# Mutating a nanobody against a BolA family transcriptional regulator

The surface covered by this nanobody comprised several helical stretches and an adjoining loop of a BolA family transcriptional regulator from Anaplasmataceae. It offered exposed backbone, charged side chains and a small nonpolar patch.

Target sequence: MNITQEIEKKINDAINVHHISVIDESGDHAGHHFVSQSATSHIKLIVVSDDFSNMTSLARHKLIYKILEEEIKLIHAISLNLYTQDEYRLNK

Starting nanobody: QLQLVESGGGLVQAGGSMRLSCAASGTFLILTMGWHRQAPGKQRELVAKIGILSTYYDDSVKGRFTISRDNTKNTVYLQMNSLKVEDTAVYYCAANAIGDGFYRYWGQGTQVTVSS

The predicted pose of the binder on its target:
């Protein structure tokens, strides 16, 4: 299972997800002068869940980082977009 | 180590009811708990899951099964009503929890047999 599949599995296990999108953006950040020093990856993660309803944005980020602690060690950058269903509708 | 202990299984006639319990022990942050089942010759499947604020049910059990959670006892329950022969399976408790890392933990399973 690759890292994007593992991220999706862990998030789906940890909370009740209404929508999840895990986007590998590594190619978008790779220049012709870049030399990888590790298994570098740029991931954009979008999660929509009403389990976030009583949580501040900071609390949501802390939870996701805790769930993905092992996967974050394997990537260079992760962008988190964490919404309730209502918030997601308003941000479209 | 997180330990999960299921109870409440057994034999019941079709149309009957049964309640399963699963108690978790340990000092973990338990995010979700749920029930999976495995019928003879089939793969294990998710039946119901209870998260921080919301629940999930497989379509085959919606309206018949109810999952609930007592956080003071770290215990999850599955109330199964209007049981059908096709509900016959070993039911496994699962918990997804943060300790040293985020992992899924399984109970040993409890047999539910629905007779016609």
């Amino acid at each position: 299972m690759n890292i994007t599949q593992e991220i999706e599995k862990k998030i789906n296990d940890a909370i009740n997800v209404h929508h999840i999108s895990v986007i590998d953006e590594s190619g978008d950040h790779a220049g012709h002068h870049f030399v990888s020093q590790s298994a570098t990856s740029h991931i954009k993660l979008i999660v929509v869940s009403d389990d976030f309803s009583n949580m501040t944005s900071l609390a949501r980020h802390k939870l996701i980082y805790k769930i993905l602690e092992e996967e974050i060690k394997l990537i260079h950058a992760i962008s988190l977009n964490l919404y309730t269903q209502d918030e997601y509708r308003l941000n479209k | 180590q997180l330990q999960l202990v299921e109870s409440g299984g057994g034999l019941v006639q079709a149309g009957g009811s049964m309640r399963l319990s699963c108690a978790a022990s340990g000092t973990f942050l338990i995010l979700t708990m749920g029930w999976h089942r495995q019928a003879p010759g089939k793969q294990r499947e998710l039946v119901a899951k209870i998260g921080i604020l919301s629940t999930y049910y497989d379509d085959s059990v919606k309206g018949r099964f109810t999952i609930s959670r007592d956080n003071t006892k770290n215990t999850v329950y599955l109330q199964m009503n209007s049981l059908k022969v096709e509900d016959t399976a070993v039911y496994y408790c699962a918990a997804n929890a943060i300790g040293d890392g985020f992992y899924r933990y399984w109970g040993q399973g409890t047999q539910v047999t629905v007779s016609s």

Numbering is sequential along each chain and follows no antibody scheme. The nanobody's CDR1 and CDR3 loops met target Asp13 and the nonpolar patch of Ala14, Leu63 and Ile67, while CDR2 lay against target Asn16 and Asp51. All structures and mutational effects were computed, not measured by experiment. Each variant was compared with its parent sequence, the best design up to that point.

## 1. Thr32Ser

The predicted effect of Thr32Ser on affinity was strongly beneficial. In CDR1, threonine had hydrogen-bonded to the backbone of target Asp13 and rested against Ala14; serine bonded to the backbone of both. Nanobody Lys49 also gained hydrogen bonds to target Asp13, Ile15 and Asn16, although nanobody Leu31 lost contact with Ala14. Removing a methyl group probably let the polar groups fit more closely. This variant became the parent sequence.

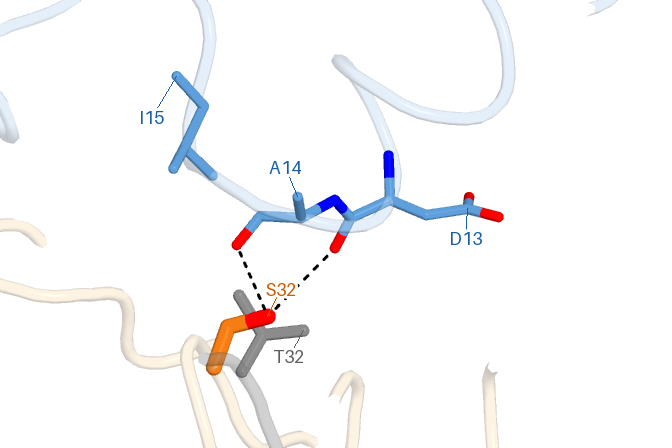
Thr32Ser, with the old side chain in gray, the new one in orange, and target Asp13, Ala14 and Ile15 in blue. Dashes in these pictures mark polar contacts in a single prediction; the description keeps to bonds found in a majority of the models.

## 2. Ile52Ala

The Ile52Ala variant's predicted affinity sank far below the parent's. This CDR2 isoleucine had packed against target Asp51 and bonded to it through the main chain. With alanine, no reliable complex emerged, suggesting that the larger side chain helped to seat the loop.

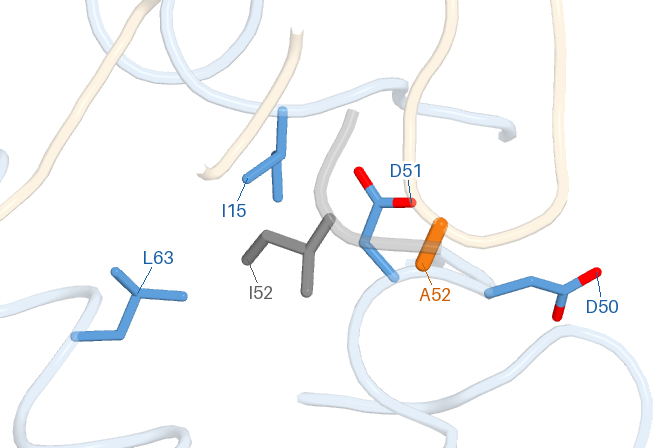
Ile52Ala with target Ile15, Asp50, Asp51 and Leu63.

## 3. Ile52Ser

The Ile52Ser variant was predicted to bind the target far worse, and its placement was uncertain. A hydroxyl could in principle bond to target Asp51, but apparently could not replace isoleucine's nonpolar bulk. Ile52 was retained.

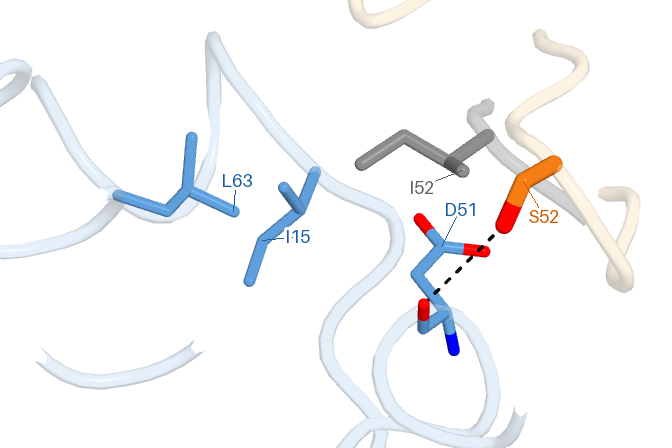
Ile52Ser with target Ile15, Asp51 and Leu63.

## 4. Ser54His

The Ser54His variant, as modelled, bound far worse. In CDR2, serine had used both backbone and hydroxyl to hydrogen-bond with target Asn16 and Asp51. Histidine gave no dependable binding geometry, perhaps because its ring was too large for this polar junction.

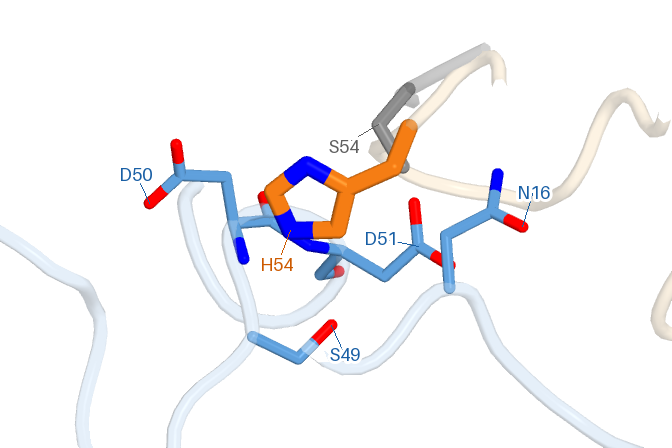
Ser54His overlaid on the parent's pose, with target Asn16, Ser49, Asp50 and Asp51.

## 5. Phe102Tyr

When binding was computed for Phe102Tyr, the result was a loss relative to the parent. The CDR3 phenylalanine had lain against target Lys10, Asp13, Ala14 and Ile67. Tyrosine kept all but the Asp13 contact, so the added hydroxyl may have shifted the ring unfavorably.

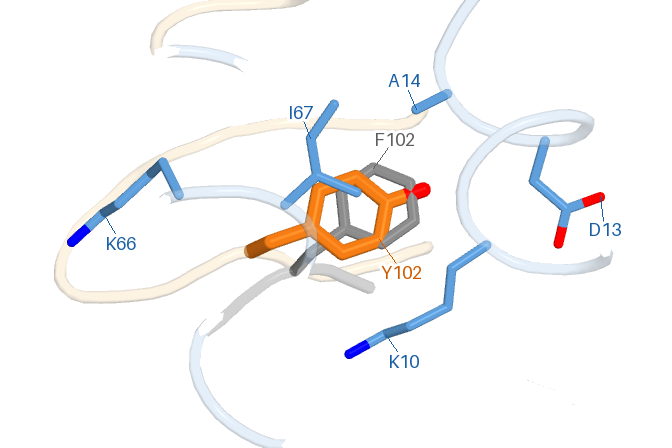
Phe102Tyr with target Lys10, Asp13, Ala14, Lys66 and Ile67.

## 6. Asn96Tyr

The expected effect of Asn96Tyr on affinity was detrimental. Tyrosine still touched target Asp13 but lacked the CDR3 asparagine's hydrogen bond to its backbone, and nanobody Lys49 no longer packed against target Asn16. Aromatic contact seemed a poor exchange for a well-placed amide.

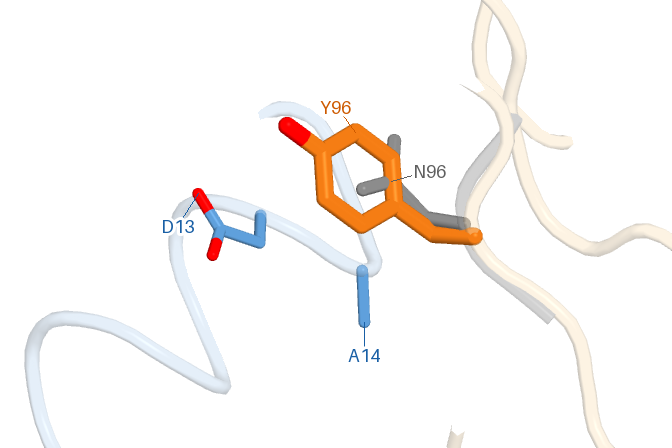
Asn96Tyr with target Asp13 and Ala14.

## 7. Phe102Glu

The Phe102Glu variant's computed affinity fell far below the parent's, and no convincing complex was found. The mutation removed the ring that had covered target Ala14 and Ile67 and would have brought a negative charge near Asp13. Both changes plausibly contributed, and Phe102 stayed.

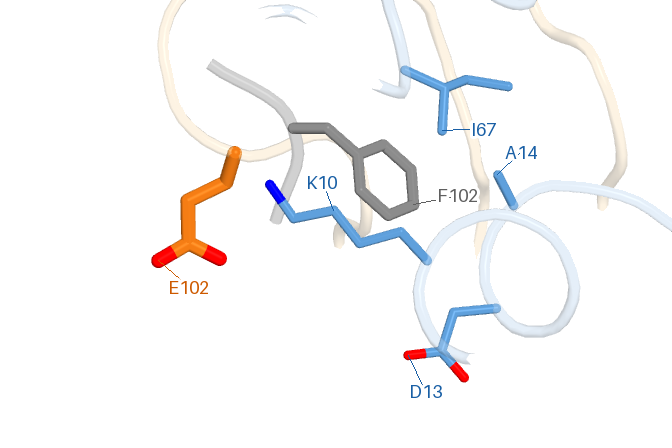
Phe102Glu with target Lys10, Asp13, Ala14 and Ile67.

## 8. Lys49Gln

The Lys49Gln variant was predicted to bind much more weakly. The CDR2 lysine had hydrogen-bonded to the target backbone at Asn12, Asp13 and Ile15, besides contacting Asn16. Glutamine made only a hydrogen bond to Asn16. Backbone carbonyls at the end of a helix suit an ammonium group, which a shorter, neutral amide probably could not mimic.

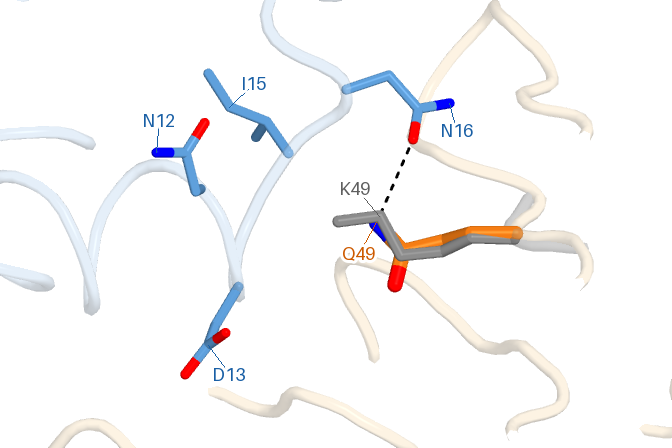
Lys49Gln with target Asn12, Asp13, Ile15 and Asn16.

## 9. Leu31Gly

The Leu31Gly variant bound far worse, according to the prediction, and could not be placed reliably. The CDR1 leucine had covered target Leu63 and Ile67. Glycine offered no side chain to bury against them and may also have loosened the loop.

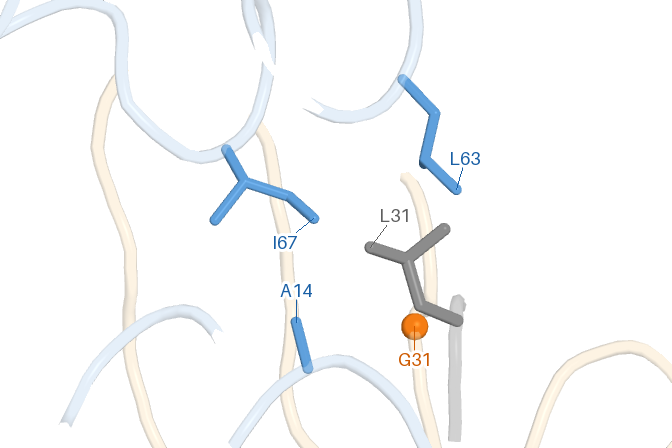
Leu31Gly with target Ala14, Leu63 and Ile67.

## 10. Ile98His

Modelling of binding for Ile98His showed a large loss relative to the parent. In CDR3, isoleucine had leaned on target Lys66 and Ile67, whereas histidine yielded no trustworthy arrangement. A polar ring was presumably a poor match for the hydrocarbon portions of those residues.

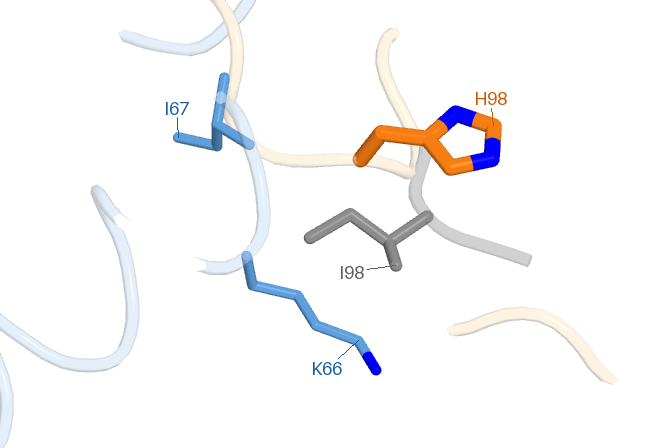
Ile98His overlaid on the parent's pose, with target Lys66 and Ile67.

## 11. Ser54Pro

The computed effect of Ser54Pro on affinity was severely detrimental, leaving the bound structure uncertain. Proline lacks both the hydroxyl and the backbone NH that serine could offer to target Asn16 and Asp51. Its ring may also have distorted CDR2.

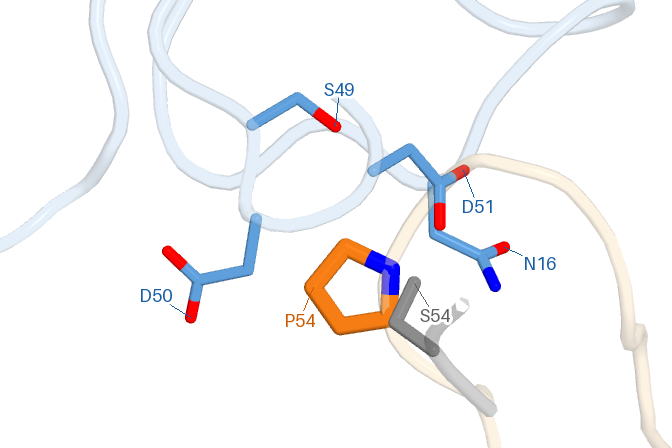
Ser54Pro overlaid on the parent's pose, with target Asn16, Ser49, Asp50 and Asp51.

## 12. Lys49Tyr

The Lys49Tyr variant's expected affinity dropped far below the parent's, with no well-defined complex. Like glutamine, tyrosine lacked the flexible, positively charged arm that had reached the backbone of target Asn12, Asp13 and Ile15. That shared deficiency probably explained both results, and Lys49 was kept.

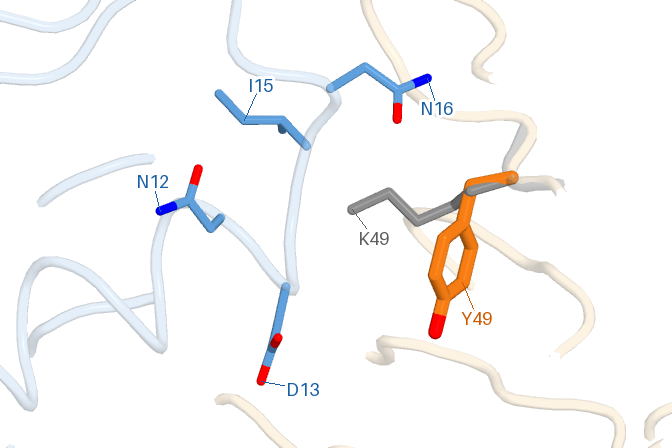
Lys49Tyr overlaid on the parent's pose, with target Asn12, Asp13, Ile15 and Asn16.

## 13. Tyr103Arg

The Tyr103Arg variant was predicted to bind the target better. Neither residue at this CDR3 position touched the target consistently. Nanobody Leu31 regained its contact with target Ala14, but the contacts gave no clear explanation for the improvement. Arg103 joined Ser32 in the parent sequence.

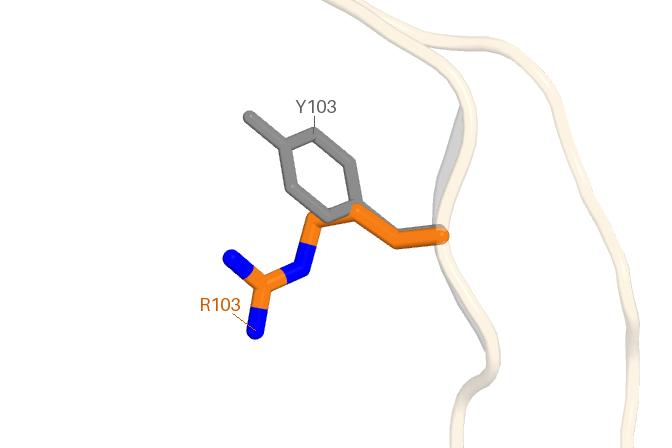
Tyr103Arg, with no target residue near enough to be drawn.

## 14. Leu53Ala

The Leu53Ala variant, as modelled, bound better. In CDR2, leucine had rested on target Ser53 and Asn54; alanine instead sat against target Asp51 and preserved the main-chain hydrogen bond to it. Nanobody Ser54 gained contact with target Asp50, while nanobody Leu31 again lost target Ala14. The smaller side chain may have let CDR2 settle closer to the two aspartates. Ala53 was carried forward.

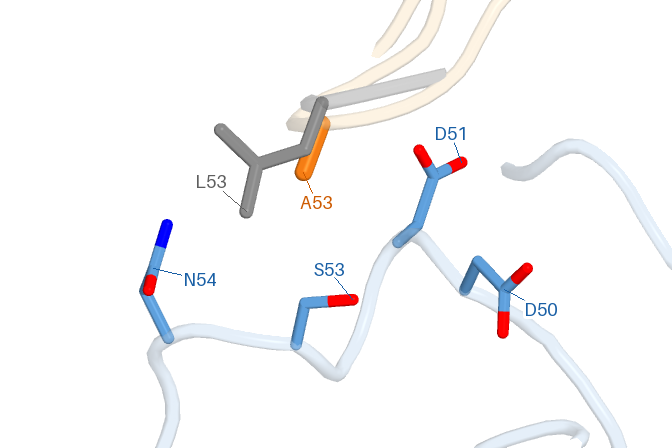
Leu53Ala with target Asp50, Asp51, Ser53 and Asn54.

## 15. Ile50Arg

When binding was computed for Ile50Arg, the result was approximate parity with the parent. Both residues at this CDR2 position only grazed target Asn16, so the new charge apparently had little to engage. The parent sequence kept Ile50.

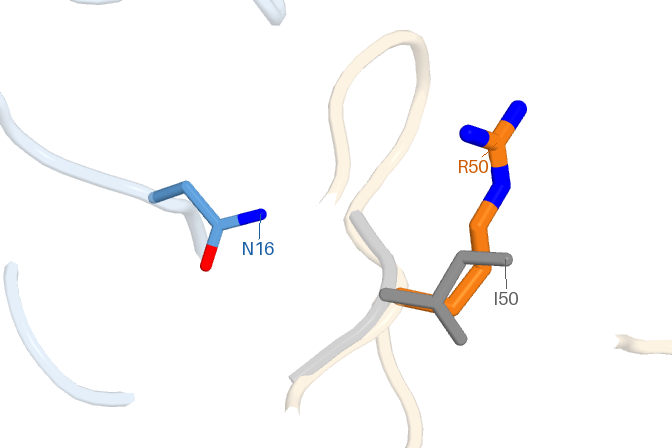
Ile50Arg with target Asn16.

## 16. Ser54Gly

The predicted effect of Ser54Gly on affinity was detrimental. Glycine preserved the main-chain hydrogen bonds to target Asn16 and Asp51 but lost the hydroxyl's bonds and the contact with Asp50. Renewed contact between nanobody Leu31 and target Ala14 did not compensate. Serine thus appeared to contribute its hydroxyl as well as its small size, and was retained.

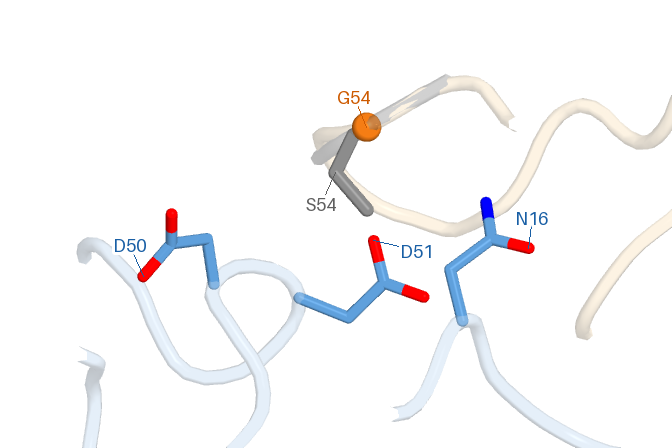
Ser54Gly with target Asn16, Asp50 and Asp51.

## What the target favored

The best design combined Thr32Ser, Leu53Ala and Tyr103Arg and was predicted to bind far better than the starting nanobody, with a confidently modelled interface.

Final nanobody: QLQLVESGGGLVQAGGSMRLSCAASGTFLILSMGWHRQAPGKQRELVAKIGIASTYYDDSVKGRFTISRDNTKNTVYLQMNSLKVEDTAVYYCAANAIGDGFRRYWGQGTQVTVSS

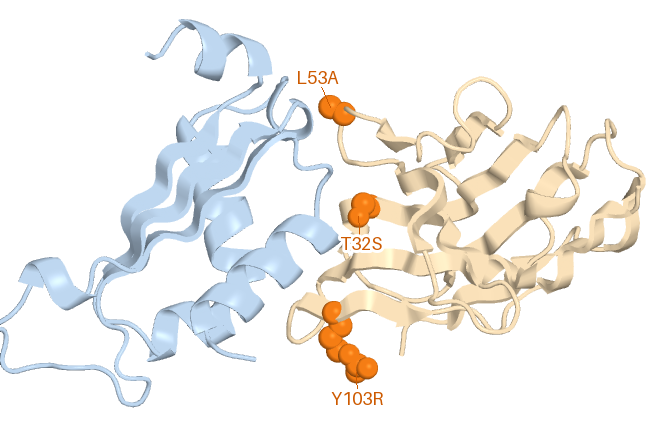
The final complex, with the target in pale blue, the nanobody in pale orange and the side chains that differ from the start as orange spheres.

The predictions favored closely fitted hydrogen bonding. Nanobody Ser32, Asn96 and the positively charged Lys49 engaged the target backbone between Asn12 and Ile15, while nanobody Ser54 and the neighboring main chain held target Asn16 and Asp51. Nanobody Arg104 added a salt bridge to target Asp13, although it was never varied.

Around these bonds, the predictions favored nonpolar bulk at nanobody Leu31, Ile98 and Phe102, over the patch around target Ile67, and at Ile52 in CDR2. Elsewhere in the nanobody, alanine was preferred to leucine at position 53 and arginine to tyrosine at 103, while position 50 tolerated arginine. The changes to avoid, by these predictions, were truncating Leu31 or Ile52, adding polarity at Ile98 or Phe102, and giving up the hydrogen-bonding side chains of Lys49, Ser54 or Asn96.